# Tuning a minibinder against a cold-shock protein

The target is a cold-shock protein from Pseudomonadaceae: MDKPYDESPSAPTTGDDTPVVQHQGLVIELDAGQGRGRIETTDGRQLPFHRRDVAGGAFDGLRKGDQVRFAEELGDEGPEARKVERGEV

The starting design is a 69-residue minibinder: SSRREFRRLLRELREVIREVAAGRASDRIMNRHFRLAFALNRLARASGGRDAEIIRELVRRYDEAWAAN

Co-folded model of the target and the binder:
Amino acid sequence: MDKPYDESPSAPTTGDDTPVVQHQGLVIELDAGQGRGRIETTDGRQLPFHRRDVAGGAFDGLRKGDQVRFAEELGDEGPEARKVERGEV
Amino acid sequence: SSRREFRRLLRELREVIREVAAGRASDRIMNRHFRLAFALNRLARASGGRDAEIIRELVRRYDEAWAAN
């Protein structure tokens, strides 16, 4: 209870706090040479991500099939996964 | 039947959402949500876009409940 950011609204509908909505997904593609990947989300979409979008510089530790959490953000080519981090396995 | 299984998995997903909203967010619940969502999406590919919309709405509710923990 005391761990959250002092706010506990159930919906991120106002902008007075930074909403932290994390999504979950599965890594379905990785291209180490191009530093790119693709995630299938739990809501059935596919989102691209880049090496710089993986938290802690951990891109090279990701494998196809890994469970991940991420933030969805709009990029130049549409929605992308950002702040990608491996979930506990 | 796959319709009966789909409805059962939806019920389980709604239960997971309720548990997270009640403050019982954990790694175990997160993994259960993950498996349920992917199983439901696989069944929805066989049946059509209305099922996919139902799943998308429930996943949205889960994400909101999780963020509130």

The site spans the target's strand residues His23 to Leu26, Glu40, Gln67 and Arg69, along with loops carrying Val21, Thr42, Asp43 and Glu88. The binder meets it with helices 2 and 3. Every structure and binding outcome here is computed, not measured.

## Step 1: Asp27Glu

Problem: Binder Asp27, in helix 2, has no consistent contact with the target. What does the longer acid of Asp27Glu do?

Solution: The mutation is computed to be roughly neutral, so Asp27 stays. The binder shifts position, and the glutamate only grazes target Glu88.

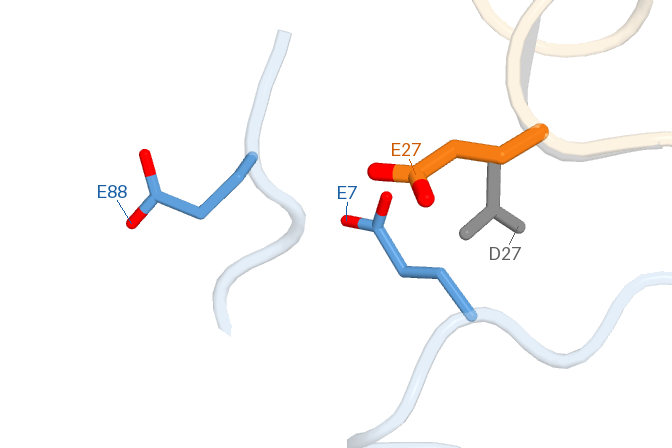
Asp27Glu near target Glu7 and Glu88, with the old binder overlaid on the new pose (old side chain gray, new orange, target residues blue). Each close-up shows one of several predicted models, with close polar atoms joined by dashes; the text follows the consensus of the predictions, so the two can differ.

## Step 2: Phe34Glu/Ala65Met

Problem: In helix 2, Phe34 lies against target Gln24, Gly25, Leu26 and Gln67, while Ala65 in helix 3 makes no lasting contact. How does Phe34Glu/Ala65Met fare?

Solution: It underperforms badly in silico and is dropped. No reliable complex is predicted. A charge beside target Leu26 may be costly, though either mutation could be responsible.

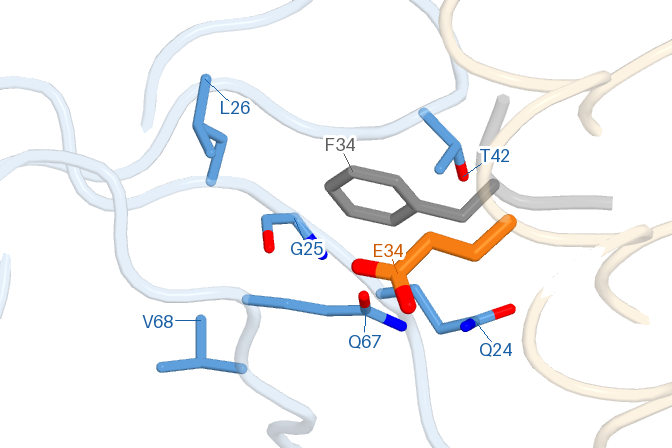
Phe34Glu, overlaid on the earlier pose, near target Gln24, Gly25, Leu26 and Gln67.

## Step 3: Phe34Arg

Problem: What if Phe34Arg alone replaces that same ring on the target's strands with a positive charge?

Solution: The variant is less likely to bind, by the model, and Phe34 stays. The binder's placement becomes uncertain, suggesting that this patch prefers a nonpolar partner.

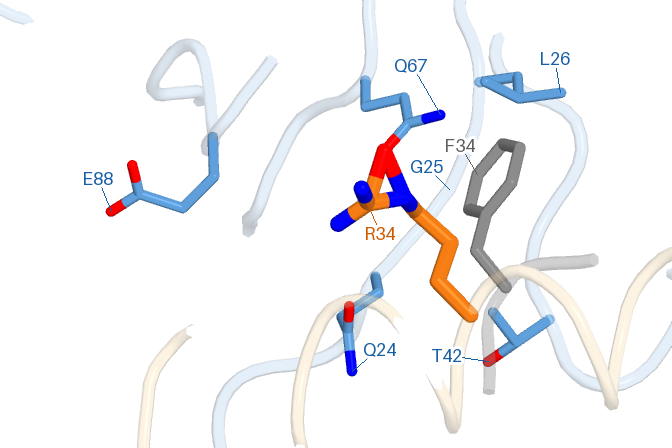
Phe34Arg near target Gln24, Leu26, Gln67 and Glu88.

## Step 4: Phe38Val

Problem: One turn along helix 2, Phe38 covers target Gly25, Leu26, Glu40 and Thr42. What happens when Phe38Val shrinks it?

Solution: It performs about as well in silico and is not kept. The pose moves, and valine makes no regular contact. Losing that packing so cheaply suggests the ring contributes little overall.

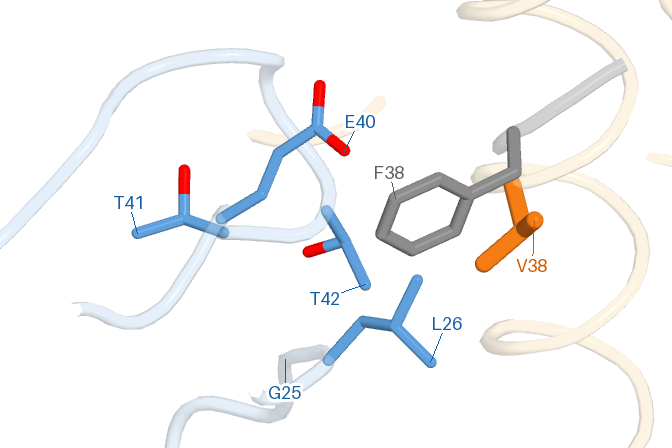
Phe38Val near target Gly25, Leu26, Glu40 and Thr42.

## Step 5: Asn69Leu

Problem: Asn69, in the loop ending the binder, has no stable target partner. Does making it hydrophobic with Asn69Leu matter?

Solution: The mutation is computed to be strongly unfavorable and is discarded. The model cannot place the binder with confidence, and the contacts do not explain why.

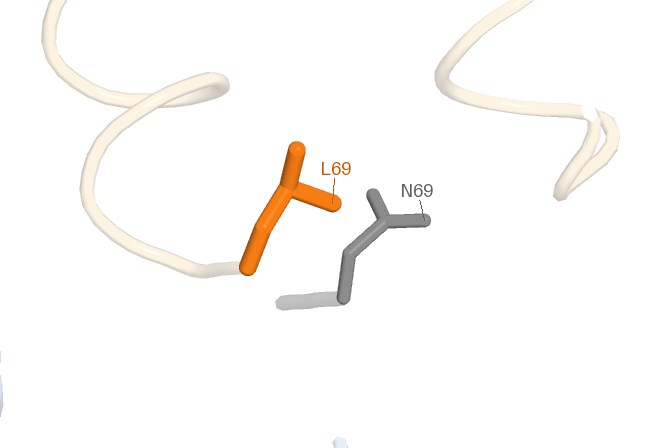
Asn69Leu, overlaid on the earlier pose, with no target residue close enough to draw.

## Step 6: Phe38Lys/Ala65Ile

Problem: Phe38Lys/Ala65Ile swaps the ring over target Leu26 and Glu40 for lysine and enlarges the binder's noncontacting Ala65. What follows?

Solution: The pair is far less likely to bind, by the model, and is dropped. No dependable pose emerges. Burying lysine's charge may outweigh any attraction to target Glu40, but its effect is not isolated.

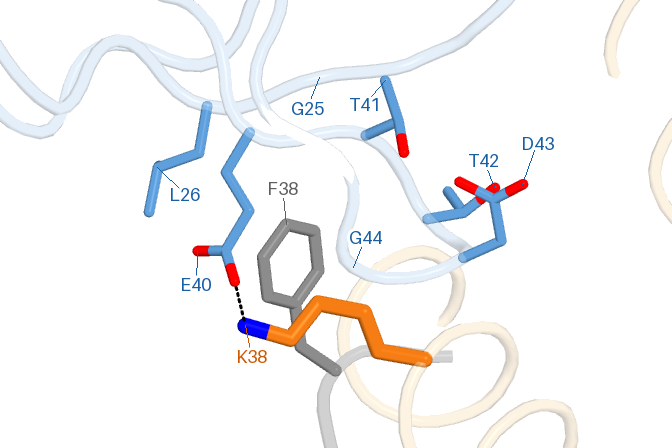
Phe38Lys near target Leu26, Glu40, Thr42 and Asp43.

## Step 7: Asn31Val

Problem: Asn31, in helix 2, hydrogen-bonds to target Gln67. How does the nonpolar Asn31Val compare?

Solution: It underperforms in silico, so Asn31 stays. Valine finds no lasting contact, and the missing hydrogen bond is the likely cost.

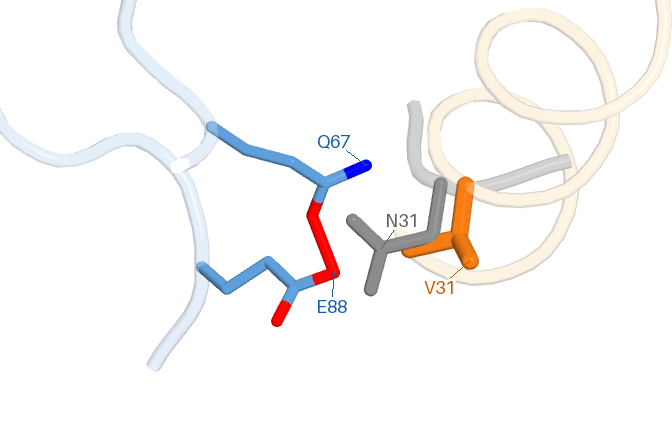
Asn31Val near target Gln67 and Glu88.

## Step 8: Phe38Met

Problem: Phe38Met puts a flexible chain where the ring meets target Gly25, Leu26, Glu40 and Thr42. What is the result?

Solution: The mutation is computed to be strongly favorable, giving a new best design so far. Met38 rests against target Leu26, Glu40 and Thr42, and binder Arg42 gains a salt bridge to target Glu40. Methionine probably offers reach that valine lacks while following the surface better than a rigid ring.

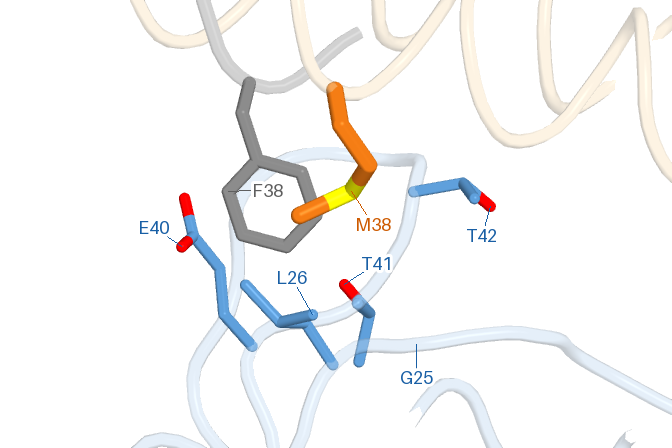
Phe38Met near target Gly25, Leu26, Glu40 and Thr42.

## Step 9: Met30Ser/Glu64Leu

Problem: Met30 in helix 2 touches target Gln24 and Arg69, with a backbone hydrogen bond to the former. Glu64 in helix 3 has no regular target contact. What does Met30Ser/Glu64Leu do?

Solution: It outperforms the best design so far in silico, and both mutations carry forward. Ser30 hydrogen-bonds to target Gln24 and Arg69, while Leu64 stays off the interface. A small hydroxyl plausibly suits those polar partners, though neither mutation can be credited alone.

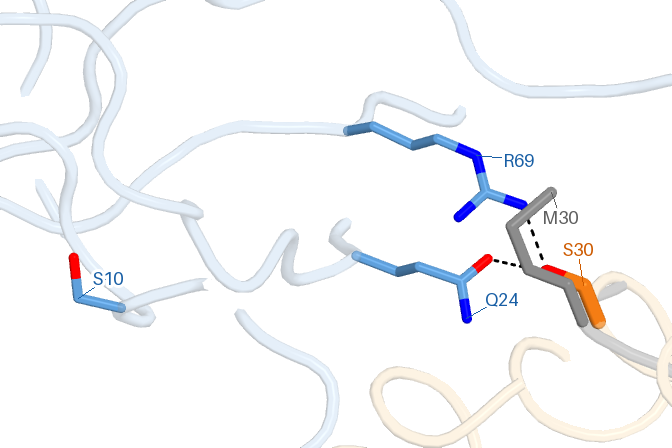
Met30Ser near target Ser10, Gln24 and Arg69.

## Step 10: Asn31Ser/Phe34Trp

Problem: Binder Asn31 now just brushes target Gln67, while Phe34 contacts target Gln24, Gly25, Leu26, Thr42 and Gln67. How does Asn31Ser/Phe34Trp, shrinking one and enlarging the other, fare?

Solution: It underperforms by a wide margin in silico and is dropped. Ser31 grazes target Glu88, Trp34 retains only target Leu26 and Gln67, and binder Met38 loses Leu26. Tryptophan may be too bulky, although serine could share the blame.

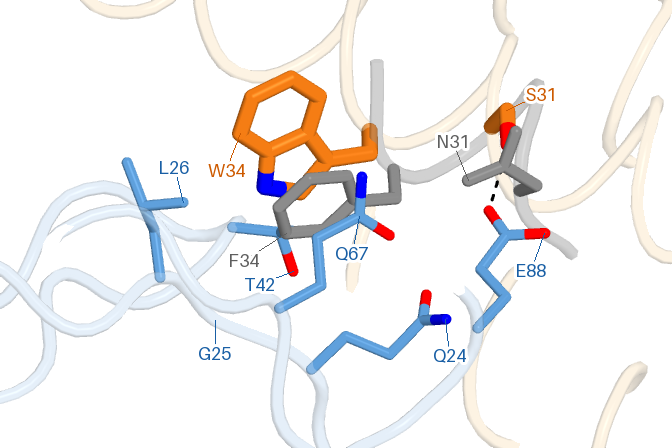
Asn31Ser/Phe34Trp near target Gln24, Leu26, Gln67 and Glu88.

## Step 11: Phe34Val

Problem: What if Phe34Val puts a small, branched side chain on that same target patch around Leu26?

Solution: The variant is more likely to bind, by the model, and becomes the best design so far. Val34 touches target Gln24, Leu26, Thr42 and Gln67. Binder Met38 picks up target Gly25, and binder Asp27 meets target Glu88 despite their like charges. A compact nonpolar group may let the helix settle more snugly.

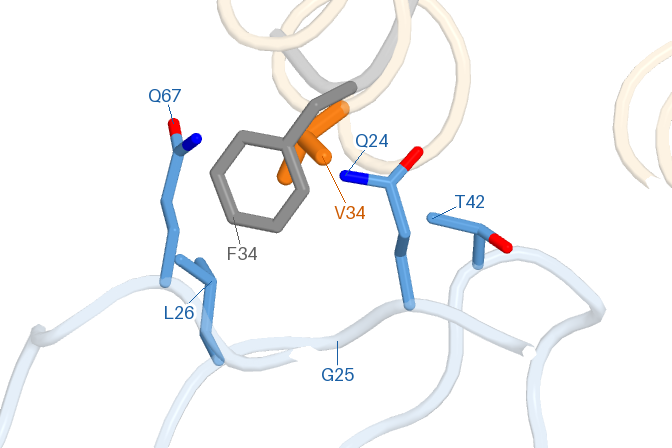
Phe34Val near target Gln24, Gly25, Leu26, Thr42 and Gln67.

## Step 12: Val59His

Problem: In helix 3, Val59 leans on the target loop at Thr42 and Asp43. What comes of Val59His?

Solution: It is computed to be highly unfavorable, and Val59 stays. The predicted complex is unreliable, perhaps because a larger, polar ring fits poorly against the loop.

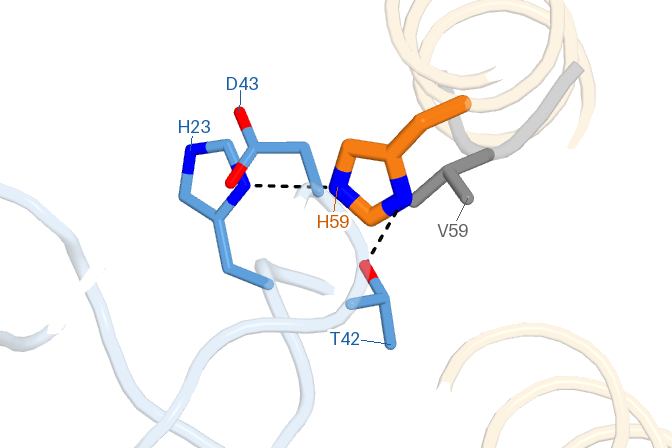
Val59His near target His23, Thr42 and Asp43.

## Step 13: Asp27Thr/Val34Lys

Problem: Asp27Thr/Val34Lys removes the binder's acid beside target Glu88 and replaces the valine touching target Gln24, Leu26, Thr42 and Gln67. How does it compare?

Solution: The pair is much less likely to bind, by the model, and is discarded. No trustworthy pose results. Lysine is the likelier cause, given the other charged variants at binder position 34, but threonine is not tested separately.

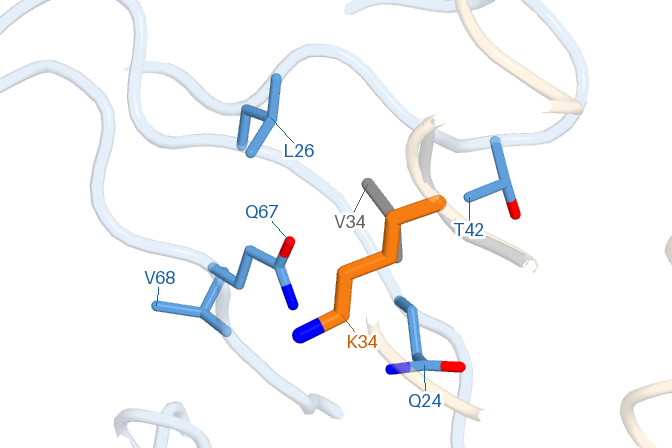
Val34Lys, overlaid on the earlier pose, near target Gln24, Leu26, Thr42 and Gln67.

## Step 14: Asn41Ile

Problem: Asn41, in helix 2, hydrogen-bonds to the backbone of target Thr42. What happens when Asn41Ile makes it hydrophobic?

Solution: It underperforms sharply in silico, so Asn41 remains. Ile41 touches target Gly44, whose backbone gains a hydrogen bond from binder Arg45. These contacts apparently cannot replace the amide's bond.

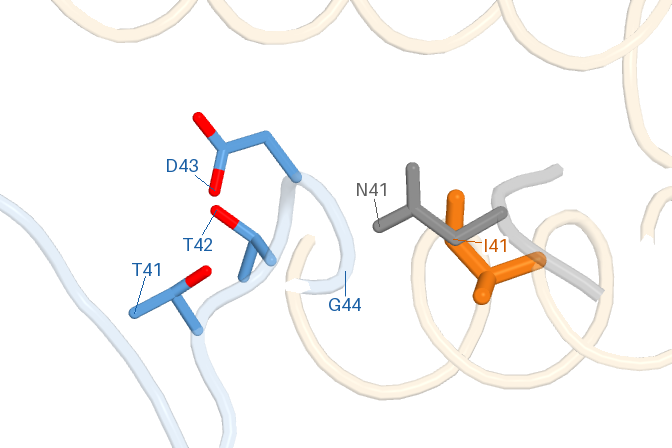
Asn41Ile near target Thr41, Thr42, Asp43 and Gly44.

## Step 15: Met38Tyr

Problem: Binder Met38 lies across target Gly25, Leu26, Glu40 and Thr42. How does Met38Tyr, a ring with a hydroxyl, do here?

Solution: The mutation is computed to be very unfavorable, and Met38 is retained. The model settles on no convincing arrangement. Tyrosine may be too rigid and bulky, with a hydroxyl that is awkward to bury.

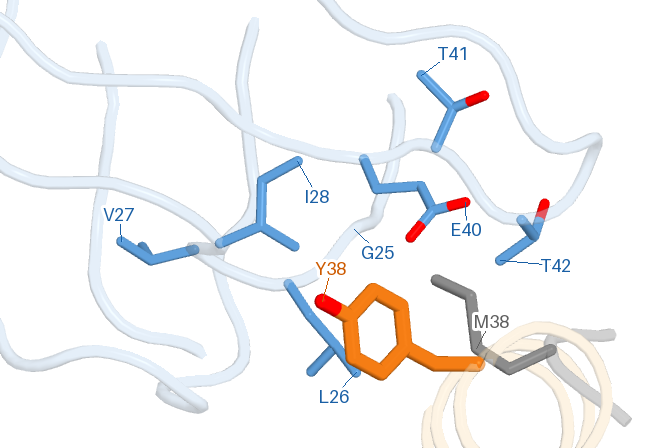
Met38Tyr near target Gly25, Leu26, Glu40 and Thr42.

## Step 16: His33Tyr

Problem: His33, in helix 2, only skims target Gln24 and Thr42. What does the larger ring of His33Tyr change?

Solution: The variant is about equally likely to bind, by the model, and is not kept. Tyr33 packs against both residues and hydrogen-bonds to target Thr42. Among other shifts, target Arg69 gains a salt bridge with binder Asp27 but loses its hydrogen bond to binder Ser30. The gains and losses may cancel.

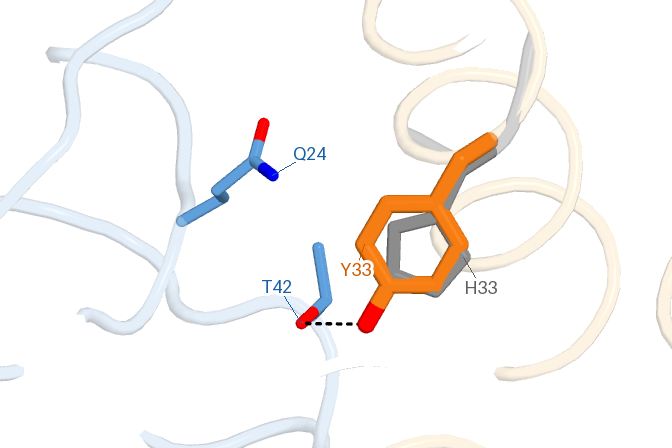
His33Tyr near target Gln24 and Thr42.

## Step 17: Arg56His

Problem: Arg56, in helix 3, rests against target Asp43. What is the effect of Arg56His?

Solution: It underperforms in silico, and Arg56 stays. Histidine hardly reaches target Asp43. Shorter and mostly neutral, it probably complements that acid less well.

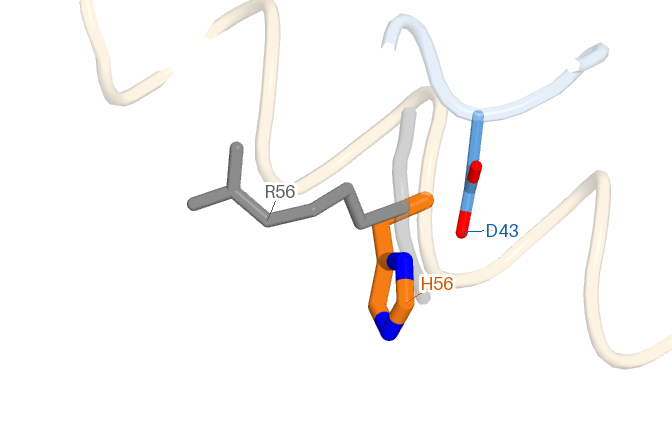
Arg56His near target Asp43.

## The overall best design

The best design carries Met30Ser/Phe34Val/Phe38Met/Glu64Leu and far outperforms the start in silico, with a confidently predicted interface.

Its sequence is: SSRREFRRLLRELREVIREVAAGRASDRISNRHVRLAMALNRLARASGGRDAEIIRELVRRYDLAWAAN

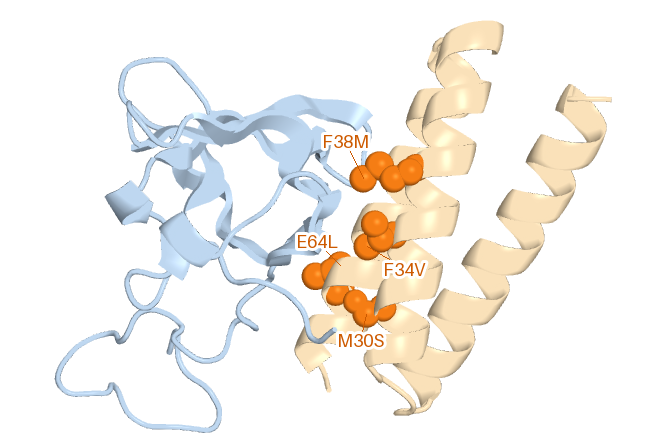
The final complex, with the target pale blue, the binder pale orange and side chains that differ from the start as orange spheres.

## What this target wants

The predictions favor nonpolar, nonaromatic side chains over target Leu26 and Thr42: compact valine at binder position 34 and flexible methionine at 38. Every variant with a charge at either position fares worse, as do those with tryptophan at 34 or tyrosine at 38, though several carry a second mutation.

Around that center, the model favors hydrogen bonds, from binder Asn41 to the target's Thr42 backbone and from binder Asn31 to target Gln67. Hydrophobic replacements are disfavored at both. Binder Ser30, favored together with Leu64, bonds to target Gln24 and Arg69, while the unvaried binder Arg45 forms a salt bridge with target Glu40.

On helix 3, the predictions prefer small, nonpolar Val59 and long, positive Arg56 against the target's Thr42 and Asp43 loop, with histidine a poor substitute for either.